The target, a DUF7674 family protein from Erwiniaceae: MITETEKLVEYYRSFSVKIDEDVKKCFEFWNPENPPALLLFSAIGRSIGFHIDELNENEKCILFNSIEDGIVSKDQTVSTAVATGLIEALVGAIGEDDNKWKRIFIFLGPETKKHALAWGNLFEK

The starting binder, a 115-residue nanobody: QVQLQESGGGLVQPGGSLRLSCAASGSISSLNQMGWYRQPPGKQREWVATILRGGITVYADSVKGRFAISRDNAKNTVYLQMNDLKPEDTAVYYCNAVKGLGQSWGQGTQVTVSS

Modelled complex:
């Protein structure tokens, strides 16, 4: 039996060989320890931000629909890992790259947008 | 690449306190996270604490309640307040910074807890 956060991690790994490799590197970096869920989702958020242009539009839509489902999950461990771990890290990794933001923002669901904008105040000039 | 410089290590008795500092060569407000790791004598480096850009802190179980990570964005500095120190806290402590897929490491500062 695997946890809801573990299921979601495996799902995100399926979107790209490079995201999968980054998750493997995260586990290797932490070995013999295990990464806390929040930091694992942070690593996934950074990986998504770095590799997002390798996904086509349909894959981006599917990925960000899954991220939206995570945020609104009634499993608070899942919603926290996605909102505070993944989205926070995604926003931080993109930083002030306005062109990348424009390419990504249109795929964000409504709750994802709220969280991304809240974290975005950390990018003020 | 941001450069990191740790300071504040030293010799302390069990039960004592130290505050480590990590000065960054540039703005830390744009980094994804900063953290502290330690390498005990003859052992692999292990995670101690992390502070996310949004201010959330996470700690290894071995230091929860005794150590506190904090930052001062105006000074581009991250701190590790270490209280109730134990001999097993003896290690070289390294500062780490993460942006995207990149990492930066300091040179380390020695903490020795001995009676």
């Amino acid at each position: 039996m695997i946890t809801e956060t573990e299921k979601l991690v495996e799902y995100y790994r399926s979107f790209s060989v490079k995201i999968d490799e980054d998750v493997k590197k995260c586990f290797e970096f932490w070995n013999p320890e295990n990464p806390p869920a929040l930091l694992l989702f942070s690593a996934i958020g950074r990986s998504i931000g770095f590799h997002i242009d390798e996904l086509n539009e349909n894959e981006k839509c599917i990925l960000f629909n899954s991220i939206e489902d995570g945020i609104v999950s009634k499993d608070q461990t899942v919603s926290t890992a996605v909102a505070t771990g993944l989205i926070e890290a995604l926003v931080g990794a993109i930083g002030e790259d306005d062109n990348k933001w424009k390419r990504i923002f249109i795929f964000l669901g409504p709750e994802t947008k709220k969280h991304a904008l809240a974290w975005g105040n950390l990018f003020e000039k | 690449q941001v450069q990191l410089q740790e300071s504040g290590g030293g010799l302390v008795q069990p039960g004592g306190s130290l505050r480590l500092s990590c000065a960054a060569s540039g703005s830390i407000s744009s980094l994804n996270q900063m953290g502290w790791y330690r390498q005990p004598p003859g052992k692999q480096r292990e995670w101690v604490a992390t502070i996310l850009r949004g201010g959330i802190t996470v700690y290894a179980d071995s230091v929860k309640g005794r150590f506190a990570i904090s930052r001062d964005n105006a000074k581009n500095t991250v701190y590790l307040q270490m209280n109730d120190l134990k001999p097993e806290d003896t290690a070289v402590y390294y500062c780490n910074a993460v942006k995207g897929l990149g990492q930066s490491w300091g040179q380390g500062t020695q903490v020795t807890v001995s009676s």

The site is mostly helical. The target presents a hydrophobic patch (Phe29, Trp30, Pro36, Leu38 and Leu39), the charged residues Arg46 and Glu88, and the small residues Ala89 and Gly92. The nanobody meets it with its three CDR loops and the framework aromatics Tyr37, Trp47 and Trp105.

Every structure and change in binding described here is computed, not measured. Residues are numbered sequentially along each chain, without an antibody numbering scheme. Each mutant is made from, and compared with, the best nanobody so far, called the parent.

## Mutant 1: Asn32His and Arg53Ile

Asn32, in CDR1, lies against the target's Arg46 and Gly92 and hydrogen-bonds to the Ala89 backbone. Arg53, in CDR2, touches the target's Gly92 and Phe123, and its backbone bonds to Glu88. The double mutant is predicted to fall far short of the parent. It has no reliable modelled pose, and the two effects cannot be separated.

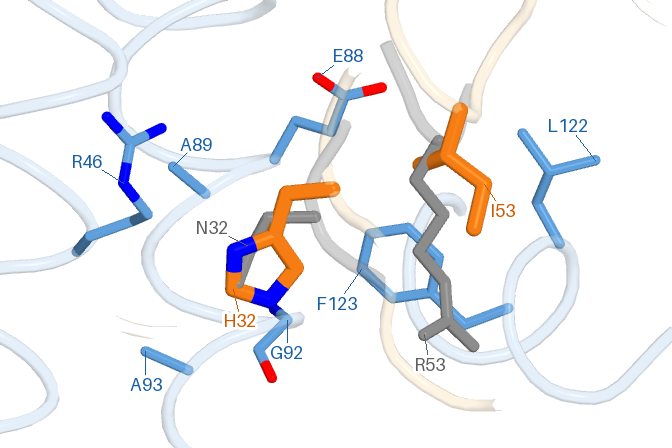
Asn32His and Arg53Ile near the target's Arg46, Glu88 and Phe123, with old side chains gray, new ones orange and target residues blue. In every panel, a dashed line is a polar contact in that particular model; the text goes by what most predictions agree on, which may be fewer bonds.

## Mutant 2: Leu52Pro and Ile56Thr

In CDR2, Leu52 rests on the target's Leu38, while Ile56 only grazes Leu38 and Thr84. This variant looks like a much worse binder in the model, which cannot place it confidently. Both mutations remove hydrophobic surface, and proline may also distort the loop.

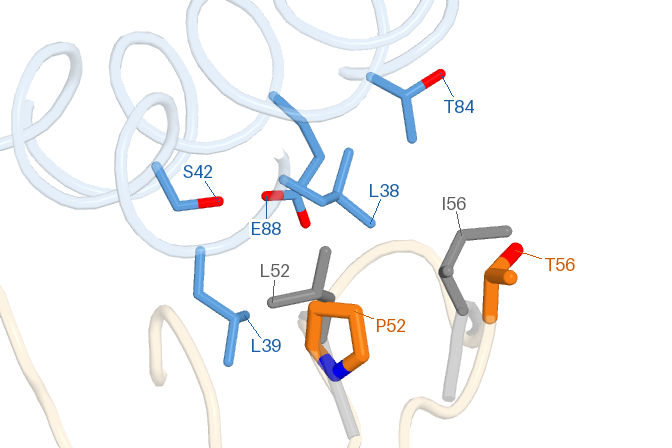
Leu52Pro and Ile56Thr, overlaid on the parent's pose, near the target's Leu38 and Thr84.

## Mutant 3: Gln33Arg and Gly54Ser

Gln33, in CDR1, brushes the target's Leu39, Ser42 and Arg46. Gly54, in CDR2, makes a backbone hydrogen bond to the target's Glu88. Predicted affinity turns out far lower, with no dependable pose. A new arginine might repel the target's Arg46, although the pair does not isolate that effect.

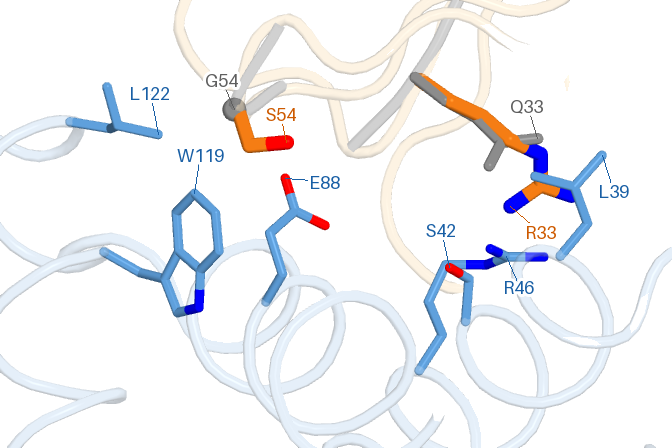
Gln33Arg and Gly54Ser, overlaid on the parent's pose, near the target's Arg46 and Glu88.

## Mutant 4: Thr50Gln and Leu52Phe

Thr50 and Leu52, both in CDR2, contact the target's Leu39 and Leu38, respectively. Together the mutations are predicted to hinder binding severely, and the docking becomes uncertain. Both side chains grow, so crowding against the leucines is one possible cause.

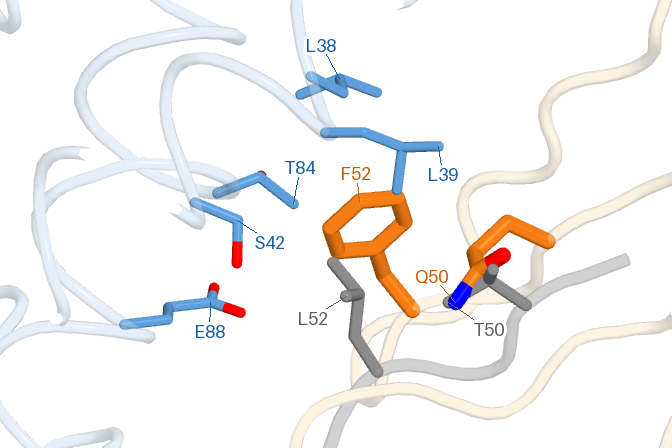
Thr50Gln and Leu52Phe beside the target's Leu38 and Leu39.

## Mutant 5: Arg53Phe and Lys99Arg

Arg53 bonds through its backbone to the target's Glu88 and touches Gly92 and Phe123. Lys99, in CDR3, hydrogen-bonds to the target's Gly92 backbone. This mutant is predicted to underperform the parent.

Phe53 lies against the target's Glu88, Val91, Gly92 and Phe123, and Leu52 reaches the target's Leu39. However, the backbone bond to Glu88 disappears, Arg99 finds no stable partner, and the nanobody's Gly100 loses its backbone bond to the target's Arg46. The added packing apparently cannot replace these hydrogen bonds.

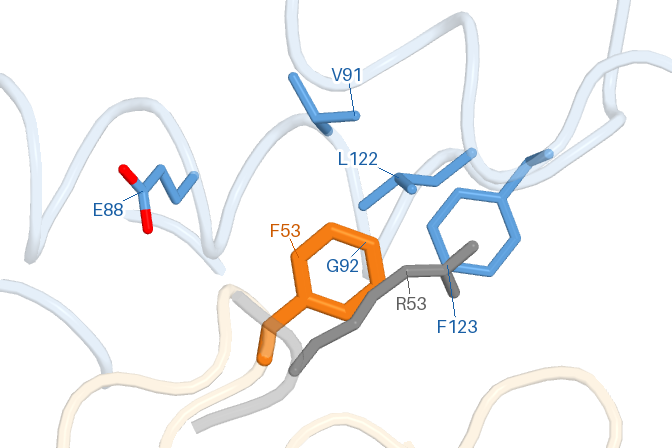
Arg53Phe among the target's Glu88, Val91, Gly92 and Phe123.

## Mutant 6: Gln33Asp and Gly54Asn

Gln33 sits lightly against the target's Leu39, Ser42 and Arg46, and the Gly54 backbone bonds to the target's Glu88. The variant looks like a far poorer binder in the prediction and has no trustworthy pose. Aspartate might seem a natural partner for Arg46, but any benefit is invisible in this pairing.

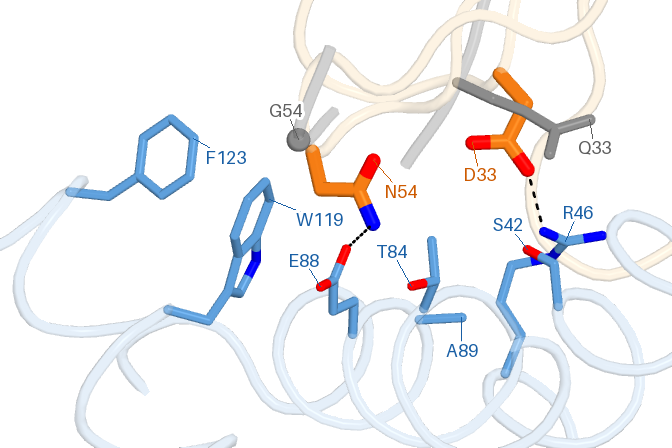
Gln33Asp and Gly54Asn near the target's Ser42, Arg46 and Glu88.

## Mutant 7: Asn32Arg

Asn32 fits between the target's Arg46 and Gly92, bonding to the Ala89 backbone. With arginine here, computed affinity drops sharply and no convincing pose emerges. A long, positive side chain probably suits neither the limited space nor the neighbouring Arg46.

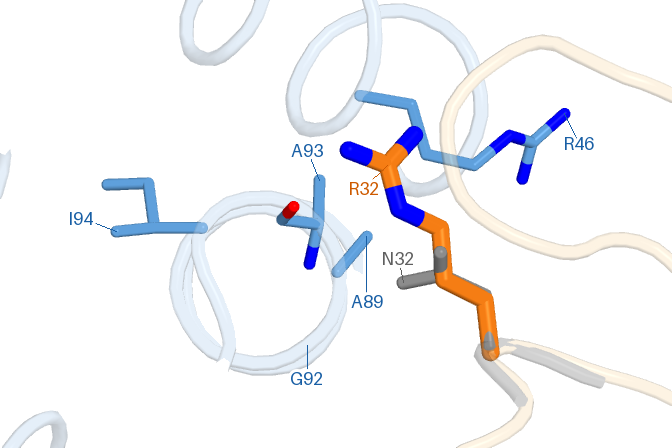
Asn32Arg, overlaid on the parent's pose, near the target's Arg46, Ala89 and Gly92.

## Mutant 8: Thr50Glu and Lys99Gln

Thr50 touches the target's Leu39, and Lys99 bonds to the target's Gly92 backbone. These mutations are predicted to help binding greatly, and the mutant becomes the parent.

Glu50 and Gln99 preserve both contacts, while the nanobody's Arg53 gains a hydrogen bond to the target's Trp119 backbone. Glutamine can donate a hydrogen bond without lysine's charge, and the pair makes the nanobody less positive, which may suit a site containing Arg46. The contacts explain little of so large a gain, and neither mutation can be credited alone.

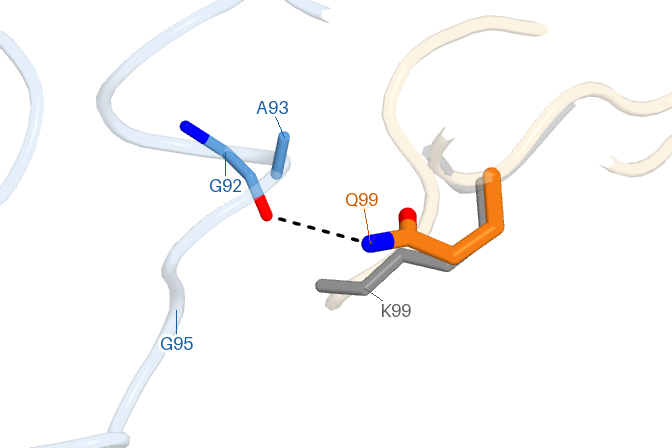
Lys99Gln beside the target's Gly92, Ala93 and Gly95.

## Mutant 9: Leu52Pro

In the new parent, Leu52 contacts the target's Leu38 and Glu88. The proline mutant is predicted to perform far worse, and its position on the target is unresolved. Proline is thus damaging even without Ile56Thr, perhaps because it shortens the side chain and constrains the loop just before its backbone bonds to Glu88.

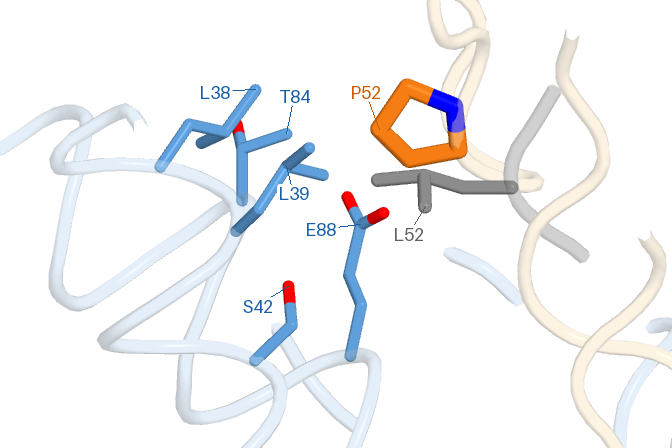
Leu52Pro near the target's Leu38 and Glu88.

## Mutant 10: Gly100Thr

Gly100, in CDR3, hydrogen-bonds through its backbone to the target's Arg46. The threonine variant looks like a much weaker binder in the model and lacks a credible pose. A branched side chain may obstruct this close approach or disfavor a backbone conformation that glycine allows.

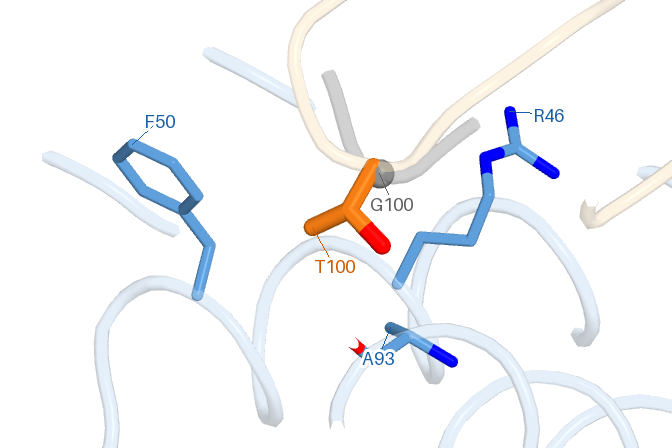
Gly100Thr, overlaid on the parent's pose, near the target's Arg46, Phe50 and Ala93.

## Mutant 11: Asn32His

Asn32 contacts the target's Arg46 and Gly92 and bonds to the Ala89 backbone. Predicted affinity after this single mutation turns out far lower.

His32 hydrogen-bonds to Arg46 and touches Ala89, but no longer bonds to its backbone. The nanobody's Leu52 and Val58 pick up contacts with the target's Leu39 and Pro36, while Arg53 and Gln99 lose their bonds to the target's Glu88 and Gly92. The bulkier ring seems to shift the nanobody, disturbing the other loops.

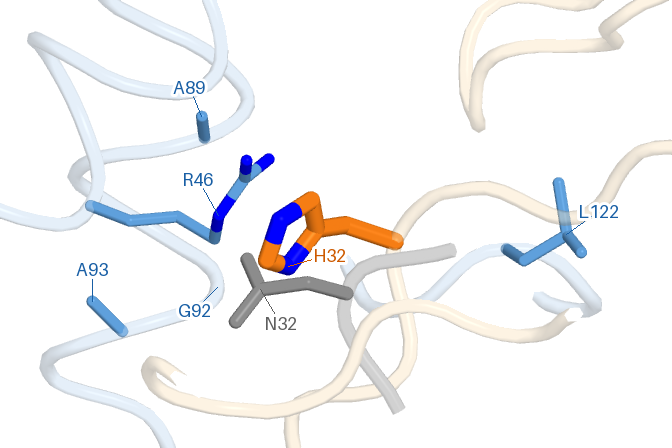
Asn32His among the target's Arg46, Ala89 and Gly92.

## Mutant 12: Gly54Ser

Gly54 reaches the target's Glu88 through a backbone hydrogen bond. Serine here is predicted to help binding, and this mutant becomes the parent, retaining Glu50 and Gln99.

Ser54 keeps the backbone bond, adds a side-chain bond to Glu88, and nestles against Glu88 and the target's Trp119. A small hydroxyl group is well suited to a nearby carboxylate, which probably explains the gain. Suspicion in mutant 3 now falls on Gln33Arg, although that mutant had a different parent.

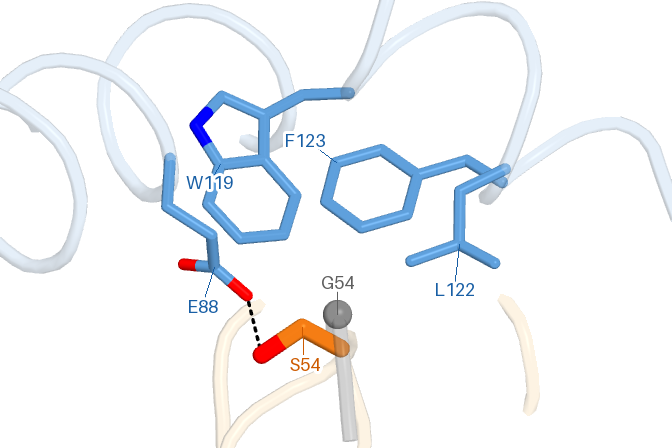
Gly54Ser beside the target's Glu88 and Trp119.

## Mutant 13: Asn32Gly and Glu50Ile

Asn32 touches the target's Arg46 and bonds to the Ala89 backbone, while Glu50 lies on the target's Leu39. This mutant is predicted to trail the parent by a wide margin, with no well-defined pose. Glycine cannot supply asparagine's side-chain bond, but the loss of charge at position 50 may also contribute.

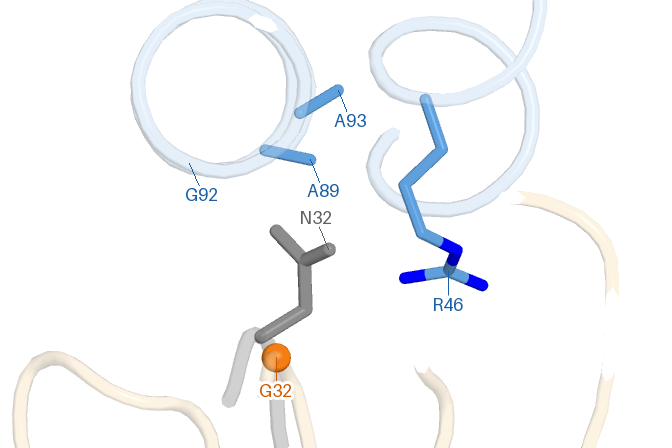
Asn32Gly near the target's Arg46, Ala89 and Gly92.

## Mutant 14: Asn32Asp

Asn32 again starts against the target's Arg46, bonded to the Ala89 backbone. The aspartate variant looks like a far worse binder in the prediction.

Asp32 still touches Arg46, but the Ala89 bond is gone. The nanobody's Trp47 and Arg53 lose backbone bonds to the target's Glu33 and Glu88, and Leu52 moves from the target's Glu88 to Leu38. Aspartate has nearly the shape of asparagine but cannot donate a hydrogen bond to a backbone carbonyl, suggesting that the amide matters more than a charge complementary to Arg46.

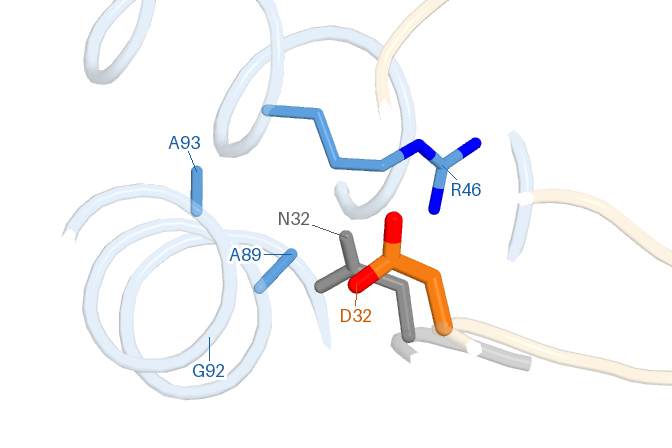
Asn32Asp beside the target's Arg46 and Ala89.

## Mutant 15: Gln99Arg

Gln99 hydrogen-bonds to the target's Gly92 backbone. With arginine in its place, computed affinity turns out lower. As in mutant 5, Arg99 makes no lasting contact, and here the nanobody's Asn32 also loses its bond to the target's Ala89. Since lysine and glutamine both bond to Gly92, the difficulty may be arginine's size and geometry more than its charge.

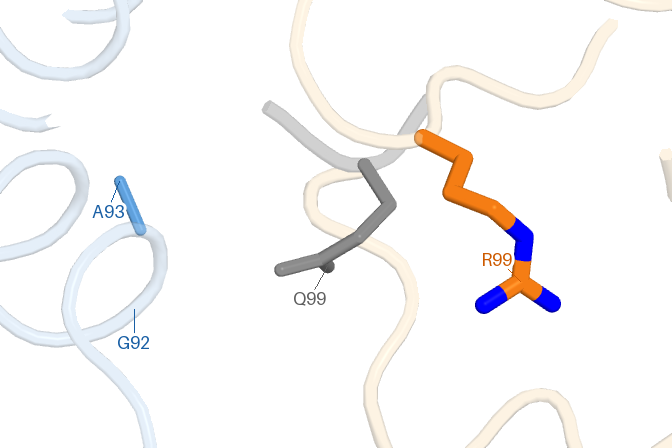
Gln99Arg near the target's Gly92 and Ala93.

## Mutant 16: Glu50Asp

Glu50 rests against the target's Leu39. Shortening it to aspartate is predicted to be roughly neutral for binding, and the parent is kept. Asp50 maintains the contact, although the nanobody's Trp47 loses its backbone bond to the target's Glu33. Exact side-chain length appears unimportant between these two acids.

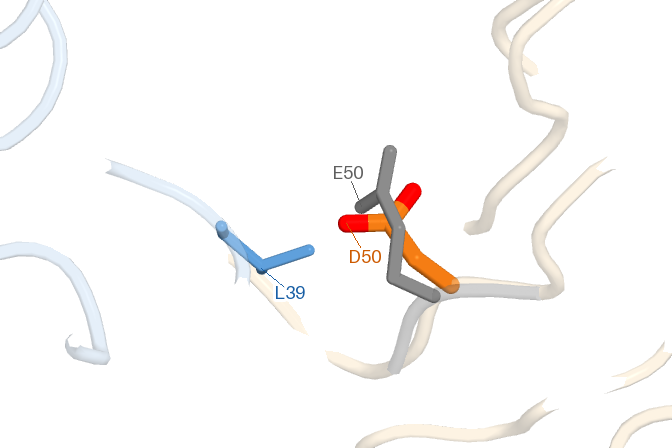
Glu50Asp beside the target's Leu39.

## Mutant 17: Ser30Phe and Gly100Phe

Ser30, in CDR1, scarcely reaches the target's Gly92, and the Gly100 backbone bonds to the target's Arg46. The double mutant is predicted to underperform the parent badly.

Phe30 meets the target's Gly92 and Phe123, Phe100 meets Ala93, and Leu52 gains contact with Leu38. Yet the position 100 bond to Arg46 is lost, as are Asn32's contacts with Arg46 and Ala89 and Trp47's bond to the target's Glu33. One or both rings may wedge the loops away from their polar partners.

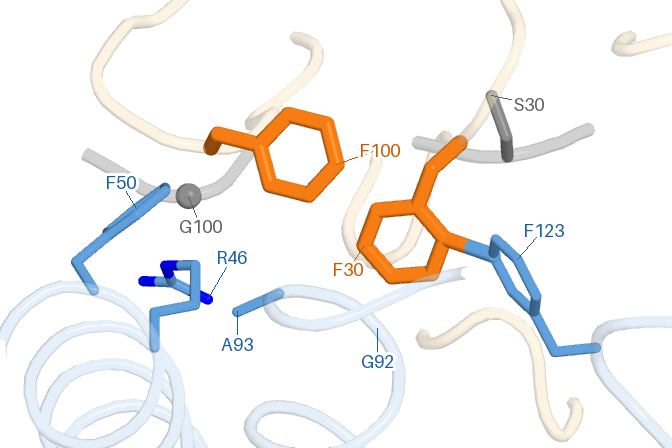
Ser30Phe and Gly100Phe near the target's Arg46, Gly92, Ala93 and Phe123.

## Mutant 18: Val58Tyr

Val58, in CDR2, sits against the target's Pro36. The tyrosine variant looks like a much poorer binder in the model, which finds no reliable placement for it. Aromatic rings often stack well on proline, but this space is probably too tight for one.

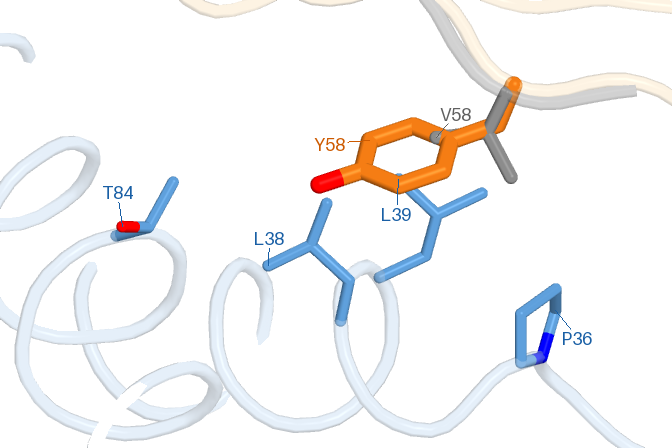
Val58Tyr, overlaid on the parent's pose, near the target's Pro36 and Leu38.

## The resulting design

The best design is mutant 12, which carries Thr50Glu, Gly54Ser and Lys99Gln. Its interface is modelled with confidence, and it is predicted to bind far better than the starting nanobody.

Its sequence: QVQLQESGGGLVQPGGSLRLSCAASGSISSLNQMGWYRQPPGKQREWVAEILRSGITVYADSVKGRFAISRDNAKNTVYLQMNDLKPEDTAVYYCNAVQGLGQSWGQGTQVTVSS

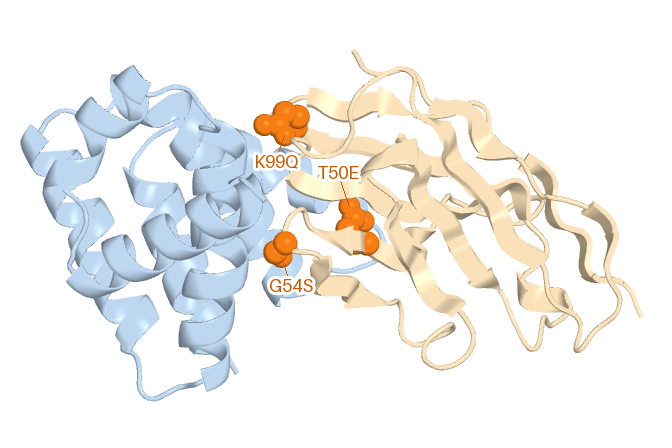
The final complex, with the target pale blue, the nanobody pale orange and side chains that differ from the start shown as orange spheres.

The predictions favor a binder that makes close hydrogen bonds through compact residues. Position 32 needs asparagine's amide for the target's Ala89 backbone, beside Gln33, which bonds to the target's Arg46. Position 54 prefers serine, which joins the Arg53 backbone in holding the target's Glu88. In CDR3, Gln99 suits the target's Gly92 backbone, and position 100 is best left as glycine against Arg46.

The hydrophobic contacts call for moderate size in CDR2: leucine at 52, valine at 58, and either glutamate or aspartate at 50 against the target's Leu39. Around them, the nanobody's Tyr37 and Trp105 cover the target's Phe29, Trp47 covers Trp30, Pro36 and Leu39, and Leu101 meets Asp22 and Phe50, although these residues were never varied.

The predictions argue against replacing Asn32 and against proline at 52, arginine at 99, and added bulk at 58 or 100. Extra aromatic packing is not favored where it comes at the cost of hydrogen bonds to the target's Arg46, Glu88, Ala89 and Gly92.